# Designing a minibinder against a Fis family transcriptional regulator

The target was a Fis family transcriptional regulator from Burkholderia ubonensis.

Target sequence: MRKNPFGGRRPLTKTQLLPLPTDYVRRLSLKHHLALAVLRDGRGDVDSLSTLLNVVALAYQLDAAETGPADSARFRCAKQALEACVARAERGEPFTLTVAERAAIAPVLVHHDAQLARVPSHRYLEALERVAVRNVF

Starting binder: SKELIKEWAKILGIDIGWLEDLVEQFFELKKSGFSPESIIKILSYVVEYMTGSPETAEDFVEFMEEFIEELENQ

All structures and binding effects described here come from computation, not from measurement.

## The binder's second and third helices

The first trial made two swaps in helix 3 of the starting binder, which served as the reference: Y to D at position 45 and M to R at position 50. Y45 had rested against the target's A37 and R40, and M50 against its S29 and H33. The variant was predicted to be strongly affinity-lowering, and no reliable complex emerged. Putting charges in place of two packing side chains may have been costly, but neither swap could be blamed individually.

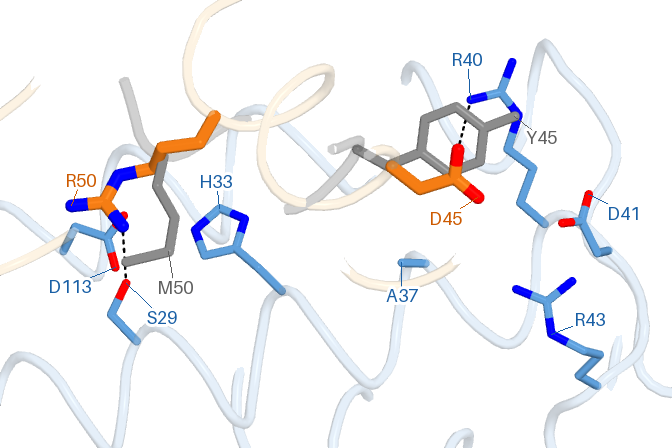
The swaps at positions 45 and 50, with old side chains in gray, new ones in orange, and target residues including S29, H33, A37 and R40 in blue. The close-ups each come from a single predicted structure, whose polar contacts are dashed; the text follows the consensus of the predictions, so the two can differ.

The second trial swapped D to H at position 21, in helix 2. D21 had formed salt bridges with the target's R26 and R27. Predicted affinity fell sharply, and the binder's placement became uncertain. Histidine has no negative charge to offer two arginines, which probably explained the loss.

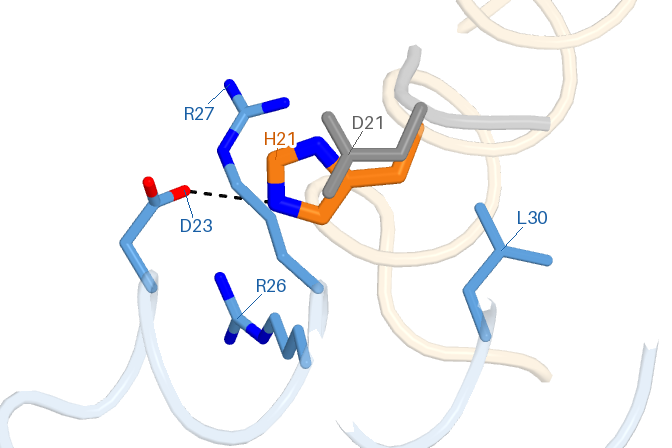
D to H at position 21, near the target's R26, R27 and L30.

The third trial combined I to E at position 42 with Y to H at position 49. I42 had nestled against the target's A37, V38 and D41, while Y49 lay against H33, L36 and A106 and hydrogen-bonded to R40. The prediction for the pair was strongly affinity-reducing, with no dependable binding arrangement. Glutamate may have suited neither the nonpolar patch nor the acidic D41, although the swaps were not separated.

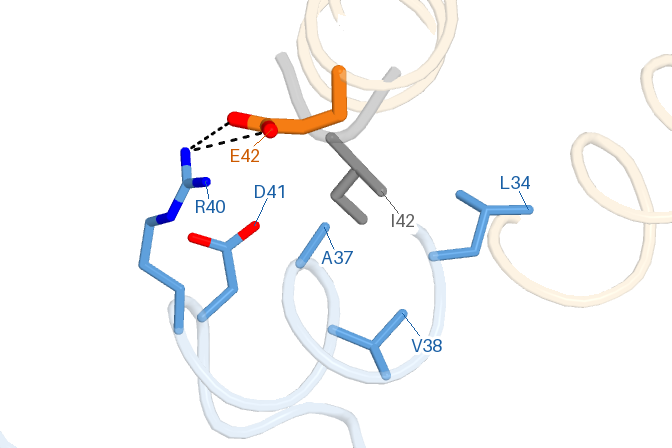
I to E at position 42, beside the target's A37, V38 and D41.

The fourth trial swapped L to E at position 22, where the leucine had only grazed the target's L30. What happened to predicted binding was that it dropped steeply, and the complex could not be modelled with confidence. So small a contact did not explain this. The leucine may instead have supported the binder's own fold.

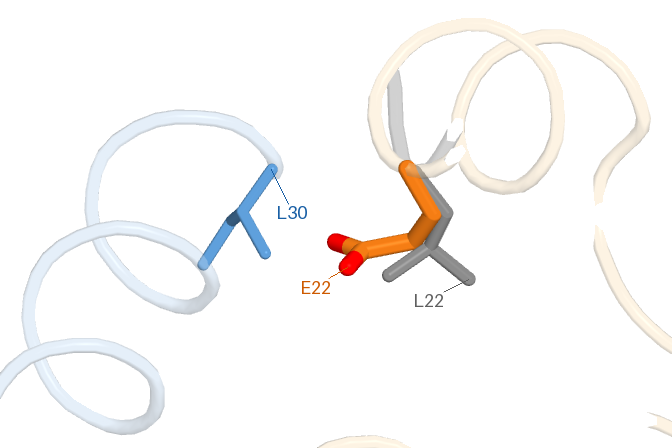
L to E at position 22, overlaid on the reference pose near the target's L30.

The fifth trial swapped Y to K at position 45, replacing the ring that lay on the target's A37 and R40. This variant was computed to be strongly affinity-lowering and had no convincing docked position. Lysine lacks tyrosine's broad, flat face, and its charge may also have been repelled by R40.

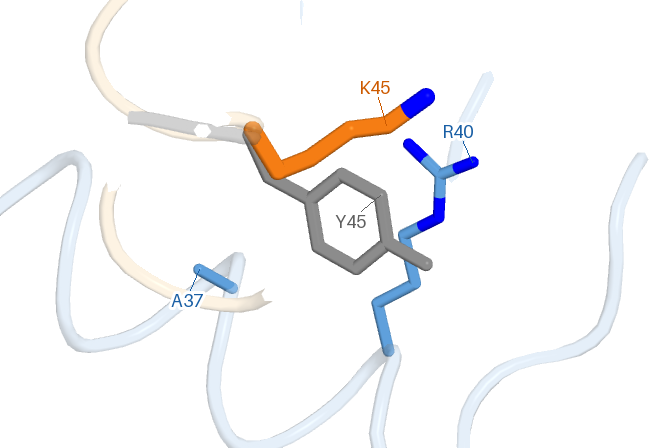
Y to K at position 45, overlaid on the reference pose with the target's A37 and R40.

The sixth trial paired D to T at position 21 with Y to E at position 45. The old residues had supplied the salt bridges to the target's R26 and R27 and the packing on A37 and R40. Modelled affinity was far down, and the binding geometry was unresolved. Either loss might have sufficed. The starting binder remained the reference.

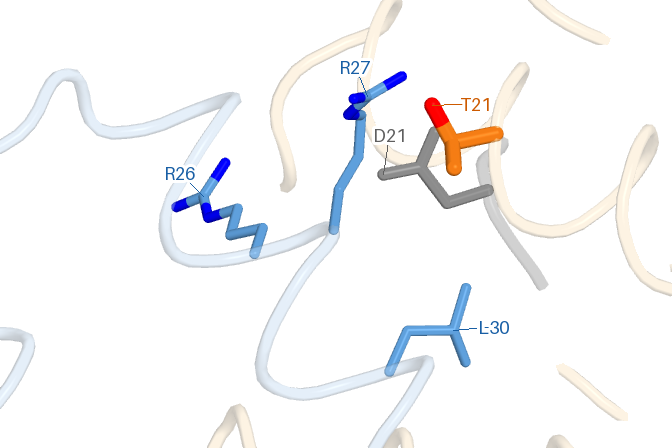
D to T at position 21, near the target's R26, R27 and L30.

## Positions 17, 45 and 49

The seventh trial swapped G to Q at position 17, in helix 2, where the glycine backbone had hydrogen-bonded to the target's R26. The prediction was affinity-enhancing, and the variant became the reference. Q17 packed against R26 in place of that bond, the binder's D21 also leaned on R26, and its Y49 reached the target's A37. A side chain here probably added contact surface, and replacing flexible glycine may have steadied the helix.

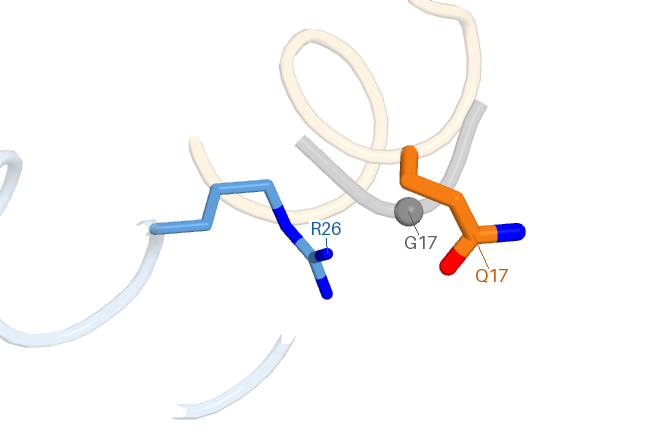
G to Q at position 17, beside the target's R26.

The eighth trial swapped Y to D at position 45, this time alone. In the new reference, Y45 touched the target's A37, R40 and D41. Predicted binding fell a long way, leaving no trustworthy complex. Since both a positive and a negative replacement had fared badly on their own, the tyrosine's packing surface probably mattered more than any charge pairing with R40.

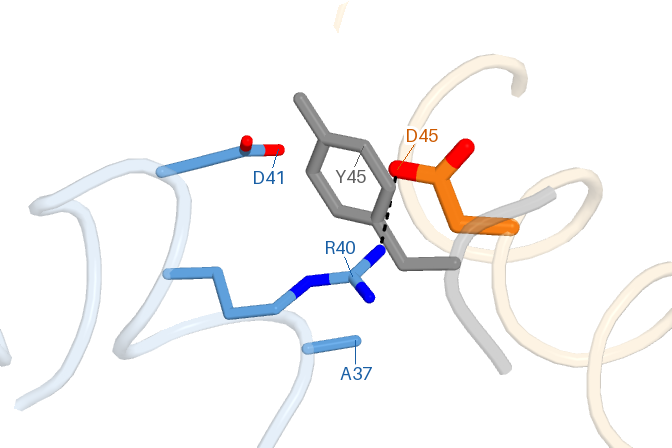
Y to D at position 45, with the target's A37, R40 and D41.

The ninth trial swapped Y to G at position 49. The tyrosine had contacted the target's L36, A37, R40 and A106, with a hydrogen bond to R40. The variant was predicted to be strongly affinity-enhancing and became the reference. G49 merely brushed the target's H33 and V110, and the binder's Q25 lost its contact with L30. The contacts did not account for the gain. Perhaps the bulky ring had kept helix 3 from settling against the target, so a well-connected residue could still have been a hindrance.

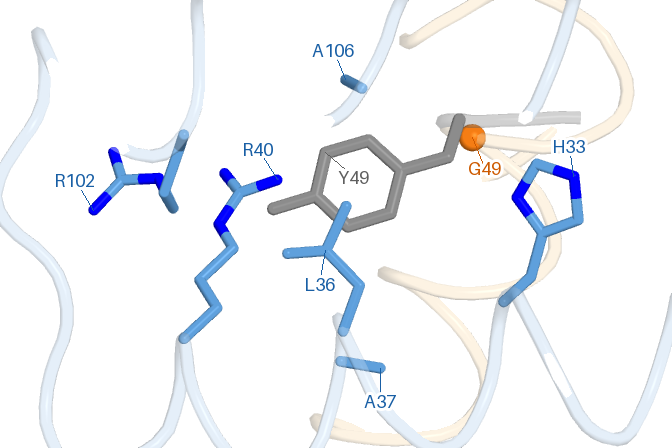
Y to G at position 49, among the target's H33, L36, A37, R40 and A106.

## Around the target's R26

The tenth trial swapped Q to A at position 17, where the glutamine had rested on the target's R26. Computed affinity was essentially flat, so the reference stood. A17 still met R26, and the binder's M50 picked up the target's L30. Apparently a methyl group was enough, and glutamine's amide contributed little.

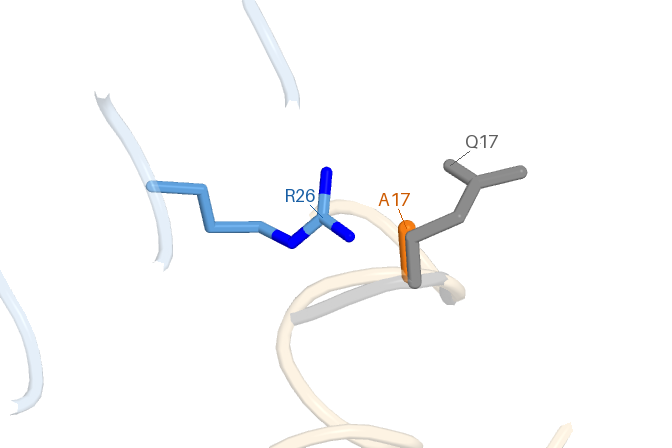
Q to A at position 17, next to the target's R26.

The eleventh trial combined Q to A at position 17 with W to F at position 18. Both old residues had packed against the target's R26. The prediction for the pair was affinity-enhancing, and it became the reference. F18 stayed against R26, while A17 now only skimmed it. The binder's Q25 shifted from the target's L34 to L30, and M50 gained L30 too. D21 lost its packing on R26, and Y45 its contact with D41. Because alanine alone had been neutral, the gain pointed to F18, at least alongside A17. The smaller ring may have fitted the arginine more comfortably.

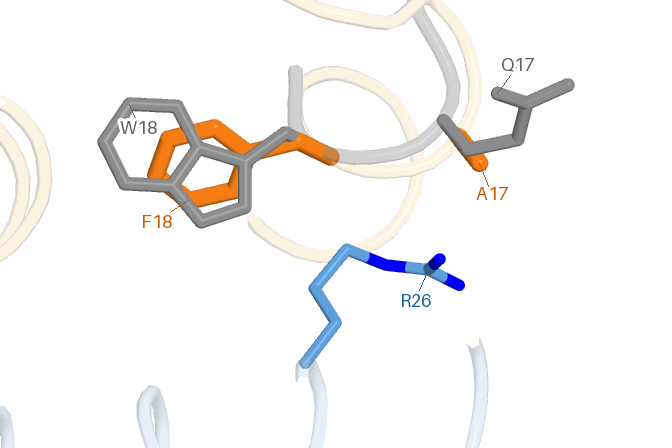
Q to A at position 17 and W to F at position 18, with the target's R26.

## At and beyond the interface edge

The twelfth trial swapped M to L at position 64, in helix 4, where methionine had made no lasting contact with the target. Predicted binding stayed put, and the swap was not kept. Leucine made no lasting contact either, and probably served the fold equally well.

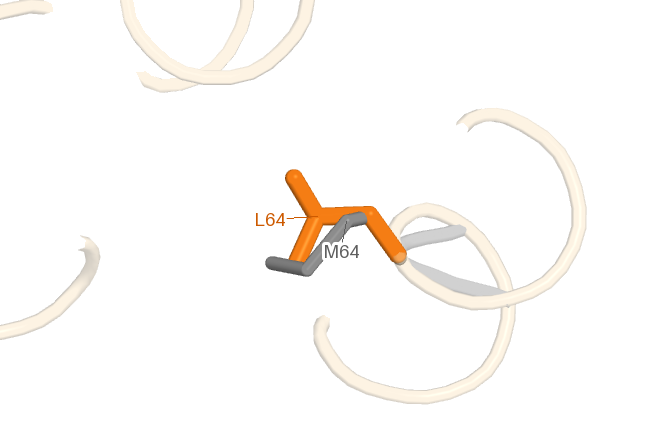
M to L at position 64, with no target residue close enough to be drawn.

The thirteenth trial swapped I to T at position 11, in helix 1, another residue without a stable link to the target. The variant was predicted to be affinity-preserving and was not adopted. Threonine also stayed clear of the target, which likely explained the indifference.

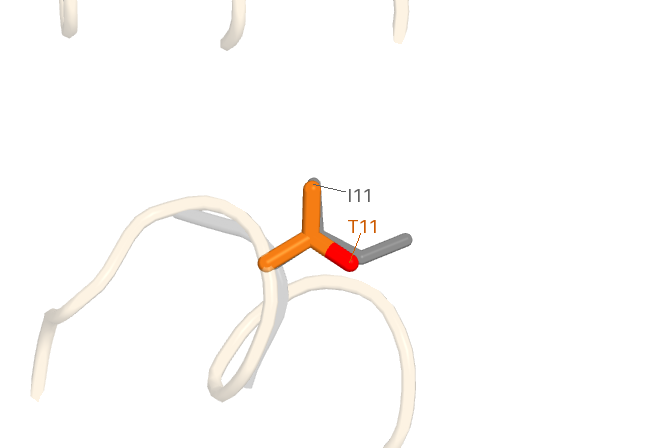
I to T at position 11, with no target residue near enough to be shown.

The fourteenth trial swapped L to M at position 43, in helix 3, where leucine had lightly touched the target's L34. Modelled affinity was about level, leaving the reference in place. M43 lost that touch, while the binder's Q25 regained L34. The leucine's contact seemed dispensable.

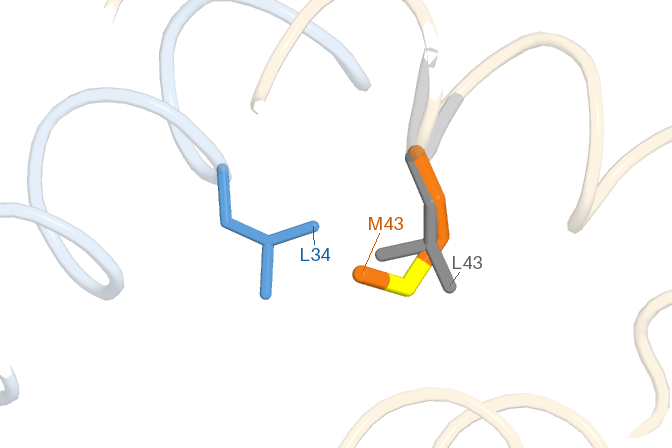
L to M at position 43, near the target's L34.

## Positions 21 and 49

The fifteenth trial swapped D to E at position 21, the salt-bridge partner of the target's R26 and R27. The prediction was affinity-neutral, and D21 was retained. E21 kept both bridges and added packing against both arginines, suggesting that charge mattered more than length.

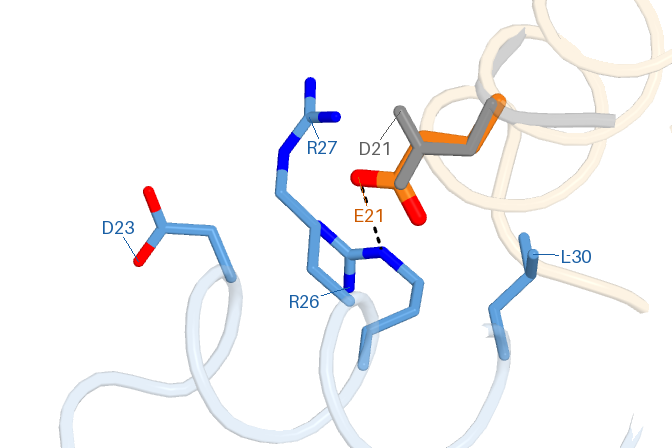
D to E at position 21, facing the target's R26 and R27.

The sixteenth trial combined D to S at position 21 with G to S at position 49. D21 had bridged the target's R26 and R27, and G49 had grazed H33 and V110. Predicted binding went down, and the reference held. S21 only brushed the target's L30, while S49 hydrogen-bonded to H33. The binder's A17, Q25 and Y45 gained packing on R26, L34 and D41 respectively, but M50 lost S29 and L30. The missing salt bridges were a plausible cause, though crowding by S49 could not be excluded.

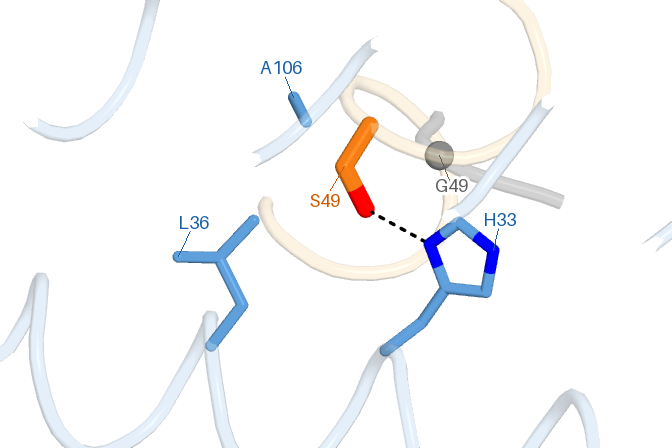
G to S at position 49, near the target's H33, L36 and A106.

## What the target wants from a binder

The best design came from the eleventh trial and carried G to A at position 17, W to F at position 18 and Y to G at position 49. It was predicted to bind far better than the starting binder, with a confidently modelled interface.

Final binder: SKELIKEWAKILGIDIAFLEDLVEQFFELKKSGFSPESIIKILSYVVEGMTGSPETAEDFVEFMEEFIEELENQ

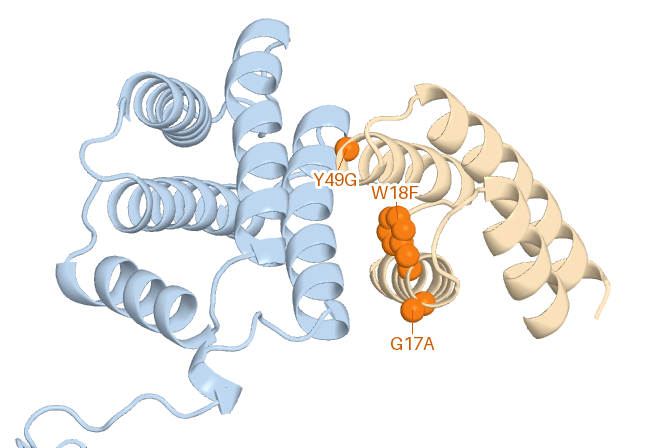
The whole final complex, with the target in pale blue, the binder in pale orange and side chains that differ from the start as orange spheres.

On binder helix 2, the predictions favored an acid, D or E, at position 21 to pair with the target's R26 and R27. They also favored phenylalanine over tryptophan at position 18 against R26, and alanine or glutamine over glycine at position 17.

On helix 3, they favored tyrosine at position 45, against the target's A37 and R40, and glycine over tyrosine at position 49. The binder's I42, V46 and M50 supplied nonpolar packing along the target helix from S29 to D41, while Q25 rested on L30 and F34 on R43. Its S38 and K41 engaged the target's D41, and E48 paired with R40. None of these supporting residues was tested alone.

The predictions argued against removing the acid at position 21 or placing a charge at position 22 or 45. Charges at positions 42 and 50 were also suspect, though tried only in combination with other swaps.